# Mutating an antibody Fv against L-rhamnose mutarotase

Target, L-rhamnose mutarotase: MNPCLHLAQFAFIYSDNFEAAGHVKSVYLSEKKQEKWMPSTSEKFVYALDLKDDPDLIAQYKAWHAPGQVPAAINASIRDAGIAALEIYLVGNRMFMILTPGPDFDADRKAAADAASEDVQKWEALMWEFQQALPFAAPGQKWVAMDRIYSLAEQI

Starting Fv, with heavy and light chains each numbered sequentially: VH: EVQLVQSGAEVKKPGSSVKVSCKASGGTSSNDEFSWVRQAPGQGLEWMGAILPMFDKTNYAQKFQGRVTITADESTSTAYMELSSLRSEDTAVYYCARSKLVLRPLAYWGQGTLVTVSS VL: NFMLTQPHSVSESPGKTVTISCTRSSGDIGLTKIQWYQQRPGSAPTTVIYENDKLASGVPDRFSGSIDSSSNSASLTISGLKTEDEADYYCQSSDYKNIQMVFGGGTKLTVL

Predicted starting complex, target first:
């Protein structure tokens, strides 16, 4: 039971989020004097993933996410992670997930909780029957973090 | 090689309940959904409901909501359907059937269980 | 909600071809998957066609399925009819919006 597998999963998630819009945002934020605006008022994490391009599987995937259809344990896992909002959008077979963190959100804590939860692991296995990796995803990567390439708030 | 074996025929009085079992063997998957479909004498097939045992997730046809309870025991690969407040029009053959995922094509069918409701 | 409508019965002679229709009352049948089940007298149903036009294992290729979006219908076609094809046939589709399976009323095929 290799701790490196857990750390690789953790580093993968952490690296993607931390490096999103990556070095420019990191440099921008390190100059604290310019941060009178706080990203916490509009901070979001955005991810992409495809569905298999089969109308029947797409319809079934949507049915699983309809109000009242997601298993209670999965909804609880999301709330317990300190996520303030989580939405999934779909066009054709391509999905976008928008996660709004709450003040208690900790990506490391969520990754550890998911790894230890039999219900989350069963759900992830079931969802993979409908999902497929993006063409440019790294091996084993599921949801791919998206770069923010424009923000009106950053315009002069 | 998947086989679905159902419990035997039953004769019931009006107002009572019946519980039919369906045991799966031969290469079942944790993602399998069990559906219950009934057929009254000389009539067509009627979907009653289903369970995905992985999450204990049930869905019932509106007609049977409140009278049908579908359960499963993953350790024995067995699904159950209980129909309460029986009436003479509930006389039918009750089939279980299995699909790989929720509401996907029914690949395997049980032999059927005749339930006769008579006074 | 939608319904699937089938003719009550069809008949045809051995060696001929028969087509059984399945008409969807609402929504585009072209965006759905239709299954066909065969039920011989006294037996449980078995799958003959799944996902519109795919043959189930062990089903002879004289069985075929098709979709016609213009008439909003599916068809099961059996060529080279044999007496063992005499059975009831049901079309079926899933309603993912209302989380249910919908069966057609069934068609009795008689081979004379």
């Amino acid at each position: 039971m290799n701790p490196c597998l857990h750390l690789a999963q953790f580093a993968f998630i952490y690296s993607d989020n931390f490096e999103a819009a990556g070095h420019v945002k990191s440099v921008y934020l390190s100059e604290k004097k310019q941060e009178k605006w706080m990203p916490s008022t509009s901070e979001k994490f955005v991810y992409a993933l495809d569905l298999k391009d089969d109308p029947d599987l797409i319809a079934q995937y949507k049915a699983w996410h309809a109000p009242g259809q997601v298993p209670a344990a999965i909804n609880a896992s999301i709330r317990d992670a300190g996520i303030a909002a989580l939405e999934i959008y779909l066009v054709g077979n391509r999905m976008f997930m928008i996660l709004t963190p709450g003040p208690d959100f900790d990506a490391d804590r969520k990754a550890a909780a998911d790894a230890a939860s039999e219900d989350v692991q069963k759900w992830e296995a079931l969802m993979w029957e409908f999902q497929q990796a993006l063409p440019f995803a790294a091996p084993g990567q599921k949801w791919v973090a998206m770069d923010r390439i424009y923000s009106l708030a950053e315009q002069i | 090689e998947v086989q679905l074996v159902q419990s035997g025929a039953e004769v019931k009085k009006p107002g009572s309940s019946v519980k039919v079992s369906c045991k799966a063997s031969g290469g079942t998957s944790s993602n399998d959904e069990f559906s219950w479909v009934r057929q009254a004498p000389g009539q067509g097939l009627e979907w009653m409901g289903a369970i995905l045992p992985m999450f204990d997730k049930t869905n019932y046809a509106q007609k049977f909501q409140g009278r049908v309870t579908i359960t499963a025991d993953e350790s024995t690969s067995t699904a159950y359907m209980e129909l309460s407040s029986l009436r003479s029009e509930d006389t039918a053959v009750y089939y279980c059937a299995r699909s790989k995922l929720v509401l996907r094509p029914l690949a395997y069918w049980g032999q059927g269980t005749l339930v006769t409701v008579s006074s | 909600n939608f319904m699937l409508t089938q003719p009550h019965s069809v008949s045809e002679s051995p060696g001929k071809t028969v087509t059984i229709s399945c008409t969807r009352s609402s929504g585009d049948i072209g965006l759905t998957k239709i299954q066909w089940y065969q039920q011989r007298p006294g037996s449980a149903p078995t799958t003959v066609i799944y996902e519109n036009d795919k043959l189930a294992s062990g089903v002879p290729d004289r069985f075929s399925g098709s979709i016609d979006s213009s008439s909003n219908s599916a068809s099961l076609t059996i060529s080279g009819l044999k007496t063992e094809d005499e059975a009831d046939y049901y079309c079926q589709s899933s309603d993912y919006k209302n989380i249910q399976m919908v069966f057609g009323g069934g068609t009795k095929l008689t081979v004379l």

All structures and binding changes here are computed predictions, not measurements.

## Trial 1

Heavy p.Phe34Tyr comes with heavy p.Val102Ile. Phe34 has no stable contact, while Val102 rests on target Trp64 and makes a backbone hydrogen bond to target Gln60. Predicted binding holds steady versus the parent, here the starting design, so neither is kept. Tyr34 also stays clear of the target, and Ile102 keeps the packing but loses the bond, apparently at little cost.

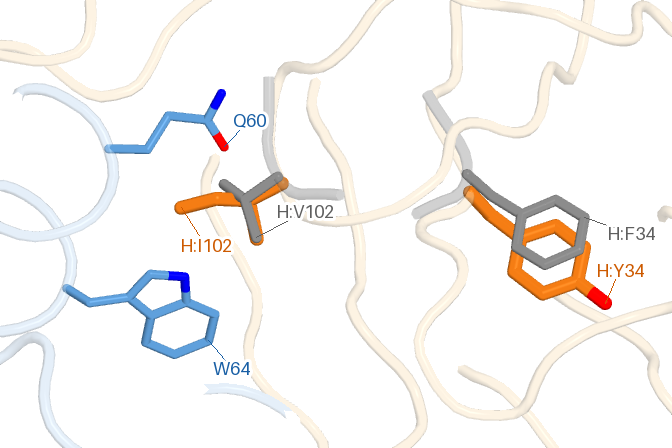
Heavy p.Val102Ile and p.Phe34Tyr, with old side chains gray, new ones orange, and target Gln60 and Trp64 blue. The close-ups each come from a single predicted structure, whose polar contacts are dashed; a bond that most other predictions lack is treated as absent in the text.

## Trial 2

Heavy p.Val102Ile returns with light p.Leu31Glu, which replaces a leucine grazing target Pro55. The pair likely makes the Fv neither tighter nor looser, and the parent stays. Ile102 again meets target Trp64, while Glu31 finds no lasting partner, suggesting the leucine contributes little.

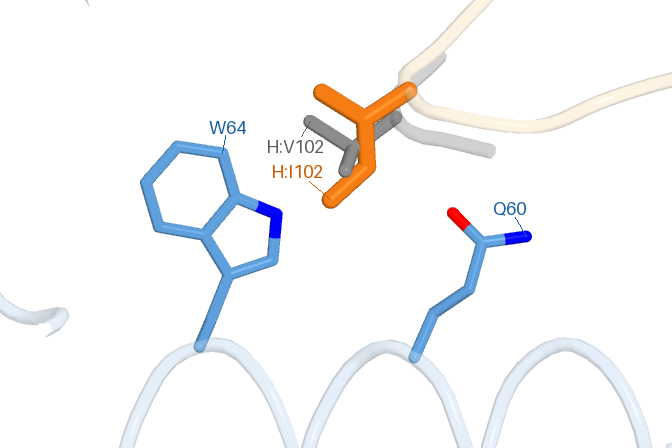
Heavy p.Val102Ile beside target Gln60 and Trp64.

## Trial 3

Heavy p.Phe55Ile removes a ring lying against target Pro71, Lys122, Trp123 and Leu126, and heavy p.Leu101Phe replaces a leucine against target Glu129 and Phe130. In simulations, the variant binds about as favorably as the parent, which stays. Ile55 trades target Pro71 for Trp64, while heavy Phe101, Leu52 and Met54 all pick up target Leu126. Gains and losses may cancel.

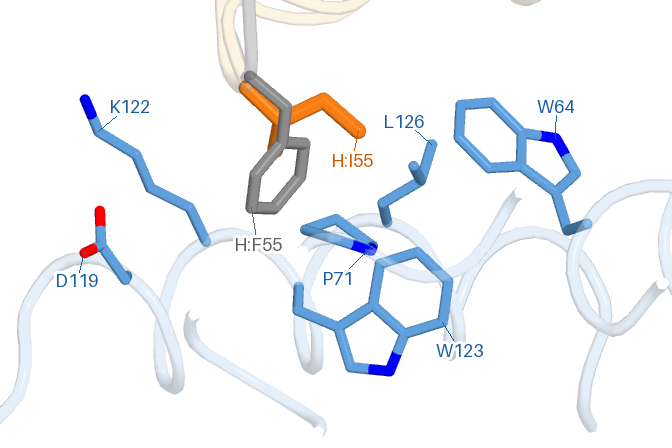
Heavy p.Phe55Ile among target Trp64, Pro71, Lys122, Trp123 and Leu126.

## Trial 4

Light p.Leu31Trp and p.Ile99Pro alter two marginal contacts, Leu31 with target Pro55 and Ile99 with target Ala63 and Gln69. When they are modeled, the complex is essentially unaffected, and neither is kept. Trp31 only brushes target Asp56, and Pro99 makes no lasting contact. New contacts from heavy Asn31 and Met54 bring no evident net benefit.

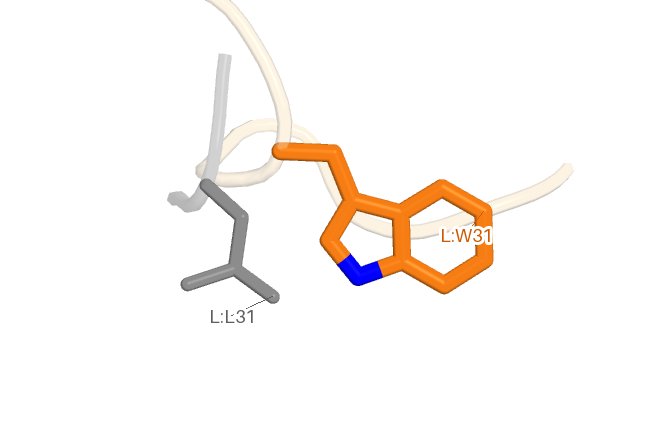
Light p.Leu31Trp, with no target residue near enough to draw.

## Trial 5

Heavy p.Asn31Tyr replaces a residue grazing target Glu129. Heavy p.Lys57Leu removes a lysine that lies against target Trp64 and Gln69 and hydrogen-bonds to the latter. Together they are predicted to weaken binding greatly, and both are dropped. The Fv cannot be placed reliably on the target, so contacts cannot explain the result.

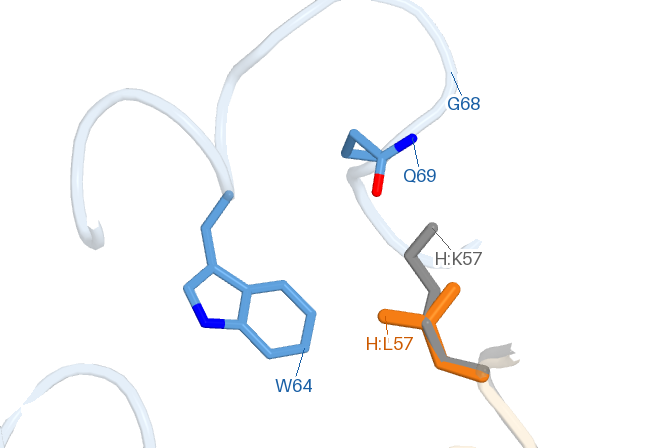
Heavy p.Lys57Leu with target Trp64, Gly68 and Gln69.

## Trial 6

Heavy p.Arg104Thr removes a salt bridge to target Asp56, and light p.Ile99Trp enlarges the residue skimming target Ala63 and Gln69. Predicted binding improves, and this becomes the parent. Thr104 merely brushes target Gln60, but Trp99 settles against target Ala63, Trp64 and Gln69. The broad indole probably covers surface that isoleucine cannot reach, though neither mutation is tested alone.

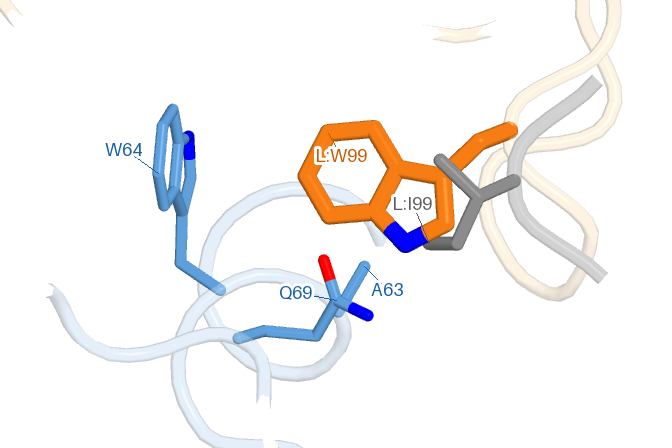
Light p.Ile99Trp with target Ala63, Trp64 and Gln69.

## Trial 7

Heavy p.Lys100His changes a lysine just reaching target Glu129, and light p.Lys97Ser changes one without a stable contact. The pair likely makes a tighter binder, and both carry forward. His100 hydrogen-bonds to target Glu129, while Ser97 remains unengaged. Elsewhere, heavy Asn31 gains target Leu126, heavy Phe55 leaves target Pro71, and light Glu51 nears the similarly charged target Asp54. The shorter, stiffer histidine may position a hydrogen bond better than lysine, although the gain belongs to the pair.

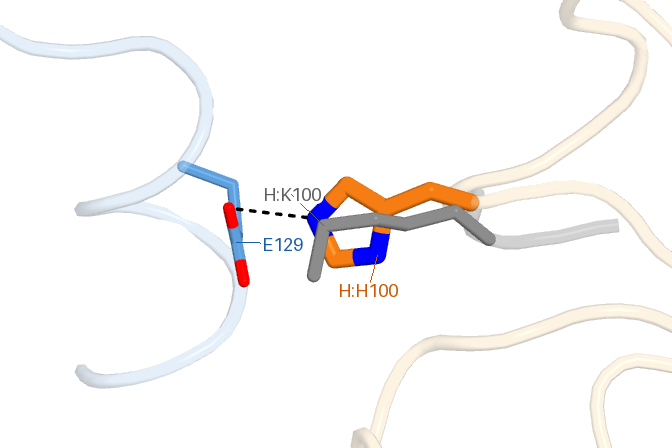
Heavy p.Lys100His beside target Glu129.

## Trial 8

Heavy p.Ser29Lys replaces a serine grazing target Glu129, and heavy p.Lys57Gln revisits the lysine on target Trp64 and Gln69. In simulations, this variant binds far less favorably than the parent and is discarded. Lys29 has no steady partner, and Gln57 keeps the packing but loses the hydrogen bond to target Gln69. Lysine's reach or charge may matter at heavy position 57, which would also fit trial 5.

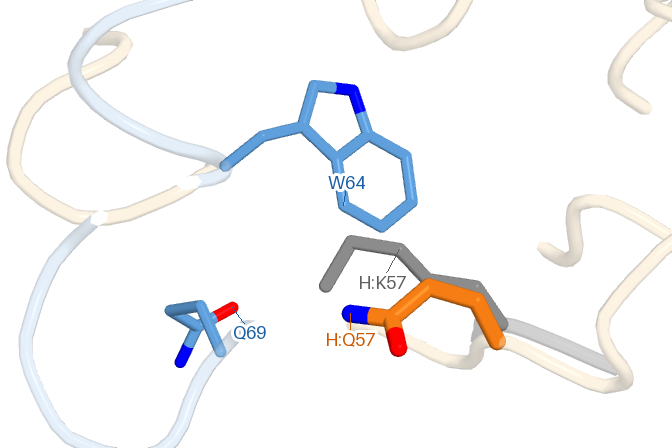
Heavy p.Lys57Gln with target Trp64 and Gln69.

## Trial 9

Heavy p.Met54Leu changes a residue resting on target Lys122. Light p.Trp99Ala removes the indole, which now covers target Gln60, Ala63 and Trp64, from a residue hydrogen-bonded to target Gln69. The modeled complex is strongly destabilized, so the parent stays. Leu54 keeps its contact and adds target Leu126, whereas Ala99 holds nothing, making the missing indole the likelier cause.

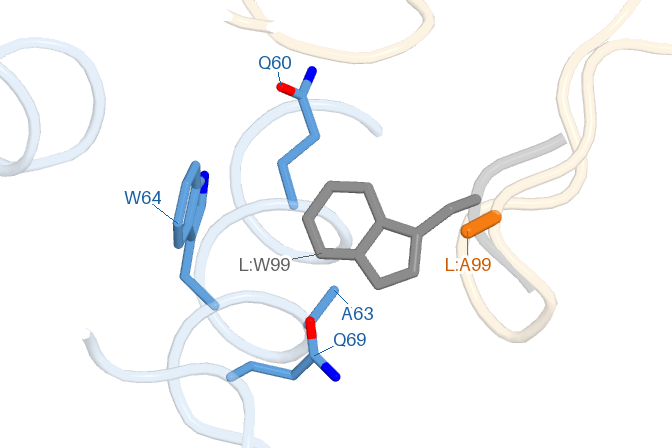
Light p.Trp99Ala with target Gln60, Ala63, Trp64 and Gln69.

## Trial 10

Light p.Gly30Met adds a side chain where there is no stable contact, and light p.Leu31Glu again replaces the leucine near target Pro55. The pair is predicted to strengthen binding, giving a new parent. Both new residues only skim that proline, but light Thr32 now packs against target Asp56, and light Tyr96 regains a hydrogen bond to it. The benefit may be indirect, through loop positioning. Since Glu31 was part of a neutral pair in trial 2, Met30 or the changed background may be needed.

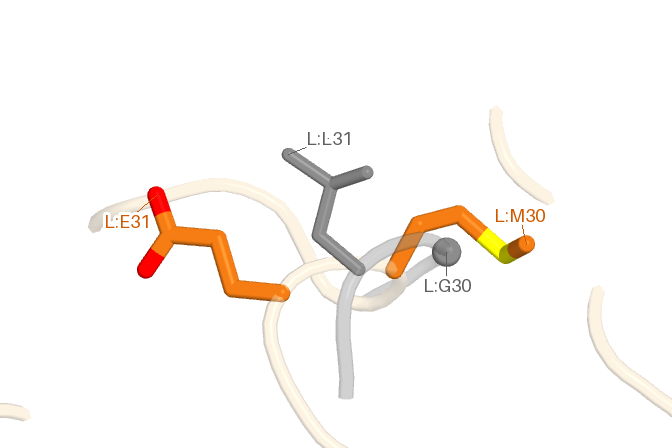
Light p.Leu31Glu and p.Gly30Met, with no target residue near enough to draw.

## Trial 11

Light p.Met30Arg replaces the methionine skimming target Pro55. Light p.Tyr96Ile removes a tyrosine that lies along target Asp56, Ala59 and Gln60 and hydrogen-bonds to the aspartate. Predicted binding deteriorates, and the parent is retained. Ile96 keeps the packing but has no hydroxyl for the bond, a plausible cost. Arg30 makes no lasting contact, while light Lys33 and Trp99 lose target Pro55 and Gln60, respectively.

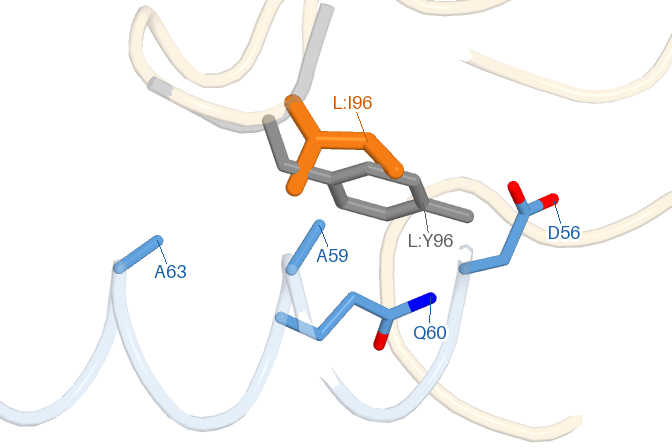
Light p.Tyr96Ile with target Asp56, Ala59, Gln60 and Ala63.

## Trial 12

Heavy p.Phe55Trp enlarges the ring on target Lys122, Trp123 and Leu126, and heavy p.Thr104Val changes the residue brushing target Gln60. The pair likely makes a looser binder and is dropped. Trp55 adds target Pro71, and Val104 stays marginal, so their own contacts do not explain the decline. Heavy Asn31 loses a hydrogen bond to target Glu129, which may contribute.

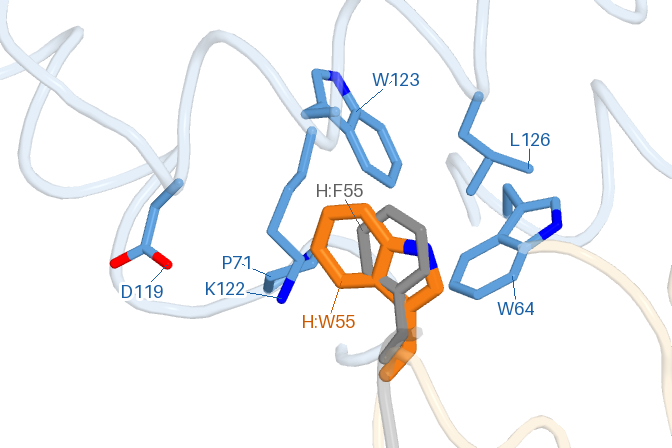
Heavy p.Phe55Trp among target Trp64, Pro71, Lys122, Trp123 and Leu126.

## Trial 13

Heavy p.Met54Tyr replaces a methionine that now holds target Lys122 through both packing and a backbone hydrogen bond. Light p.Glu31Ile replaces the glutamate near target Pro55. In simulations, the variant binds much less favorably, so the parent stays. Tyr54 keeps the packing without the bond, and Ile31 only grazes target Pro55 and Asp56. The bulky ring may displace the backbone, though losing the glutamate could also matter.

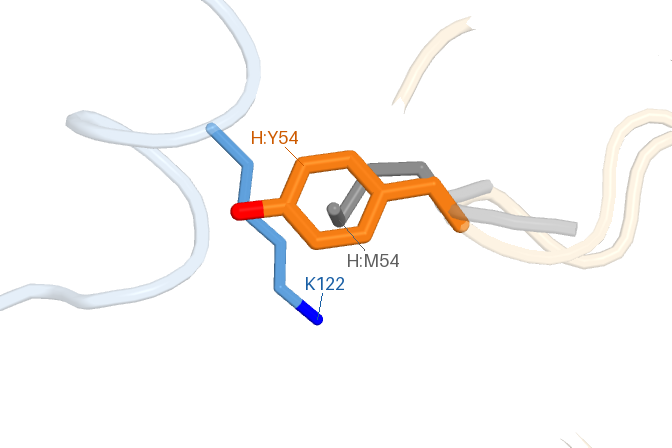
Heavy p.Met54Tyr beside target Lys122.

## Trial 14

Heavy p.Pro105Gly changes a proline with no stable contact, and light p.Trp99Ile reverts the tryptophan on target Gln60, Ala63, Trp64 and Gln69. When both are modeled, the complex is greatly destabilized, and neither is kept. Ile99 reaches only target Gln69, and heavy Met54, His100 and Val102 lose their hydrogen bonds, despite some new contacts elsewhere. Losing the indole fits trial 9, and glycine may also loosen heavy CDR3.

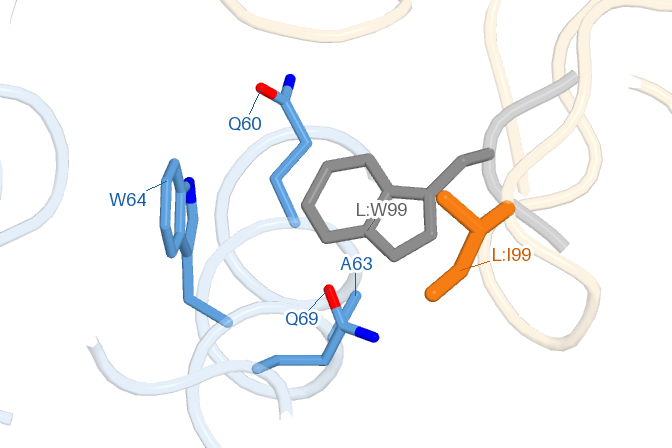
Light p.Trp99Ile with target Gln60, Ala63, Trp64 and Gln69.

## Trial 15

Heavy p.Phe55Leu removes the ring on target Lys122, Trp123 and Leu126, and heavy p.Leu101Phe again replaces the leucine on target Glu129 and Phe130. The pair is predicted to weaken binding sharply and is discarded. Leu55 meets only target Trp64 and Trp123, Phe101 trades target Phe130 for Leu126, and heavy His100 loses its bond to target Glu129. The similar pair in trial 3 was neutral, so leucine's shape at position 55, or the newer parent's His100 bond being at stake, may explain the difference.

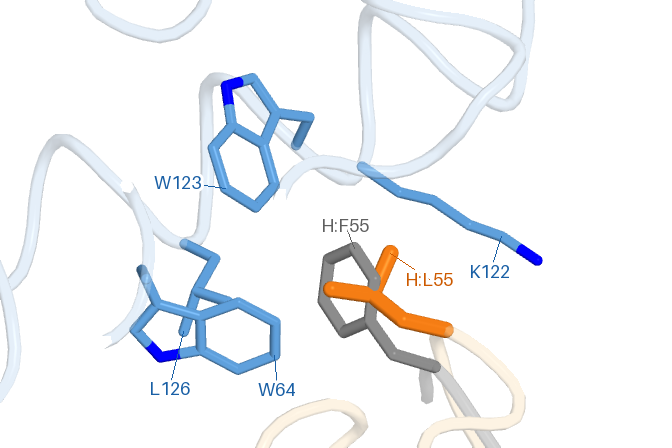
Heavy p.Phe55Leu among target Trp64, Lys122, Trp123 and Leu126.

## What the predictions favor

The best design comes from trial 10. It carries heavy p.Lys100His and p.Arg104Thr with light p.Gly30Met, p.Leu31Glu, p.Lys97Ser and p.Ile99Trp. It is predicted to bind far better than the start, with a confidently modeled interface.

Final design: VH: EVQLVQSGAEVKKPGSSVKVSCKASGGTSSNDEFSWVRQAPGQGLEWMGAILPMFDKTNYAQKFQGRVTITADESTSTAYMELSSLRSEDTAVYYCARSHLVLTPLAYWGQGTLVTVSS VL: NFMLTQPHSVSESPGKTVTISCTRSSGDIMETKIQWYQQRPGSAPTTVIYENDKLASGVPDRFSGSIDSSSNSASLTISGLKTEDEADYYCQSSDYSNWQMVFGGGTKLTVL

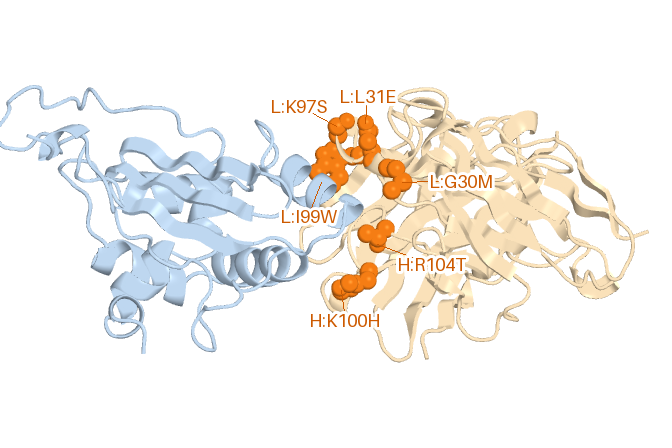
The final complex, with the target pale blue, the binder pale orange, and side chains that differ from the start as orange spheres.

Because mutations came in pairs, preferences at single positions are inferences. Along target Asp56 to Gln69, the predictions favor side chains that both pack and hydrogen-bond: a broad aromatic at light Trp99, a hydroxyl-bearing ring at light Tyr96, and a long donor at heavy Lys57. Light Thr32 and Lys33 and heavy Leu52 and Val102 support them.

On the target helix from Lys122 to Phe130, they favor flexible heavy Met54 and hydrophobic heavy Phe55 and Leu101, with polar heavy His100 and Asn31 bonding to target Glu129.

They argue against shrinking light Trp99, replacing heavy Lys57, or putting bulkier rings at heavy positions 54 and 55. Be wary of extra packing that comes at the expense of the hydrogen bonds around it.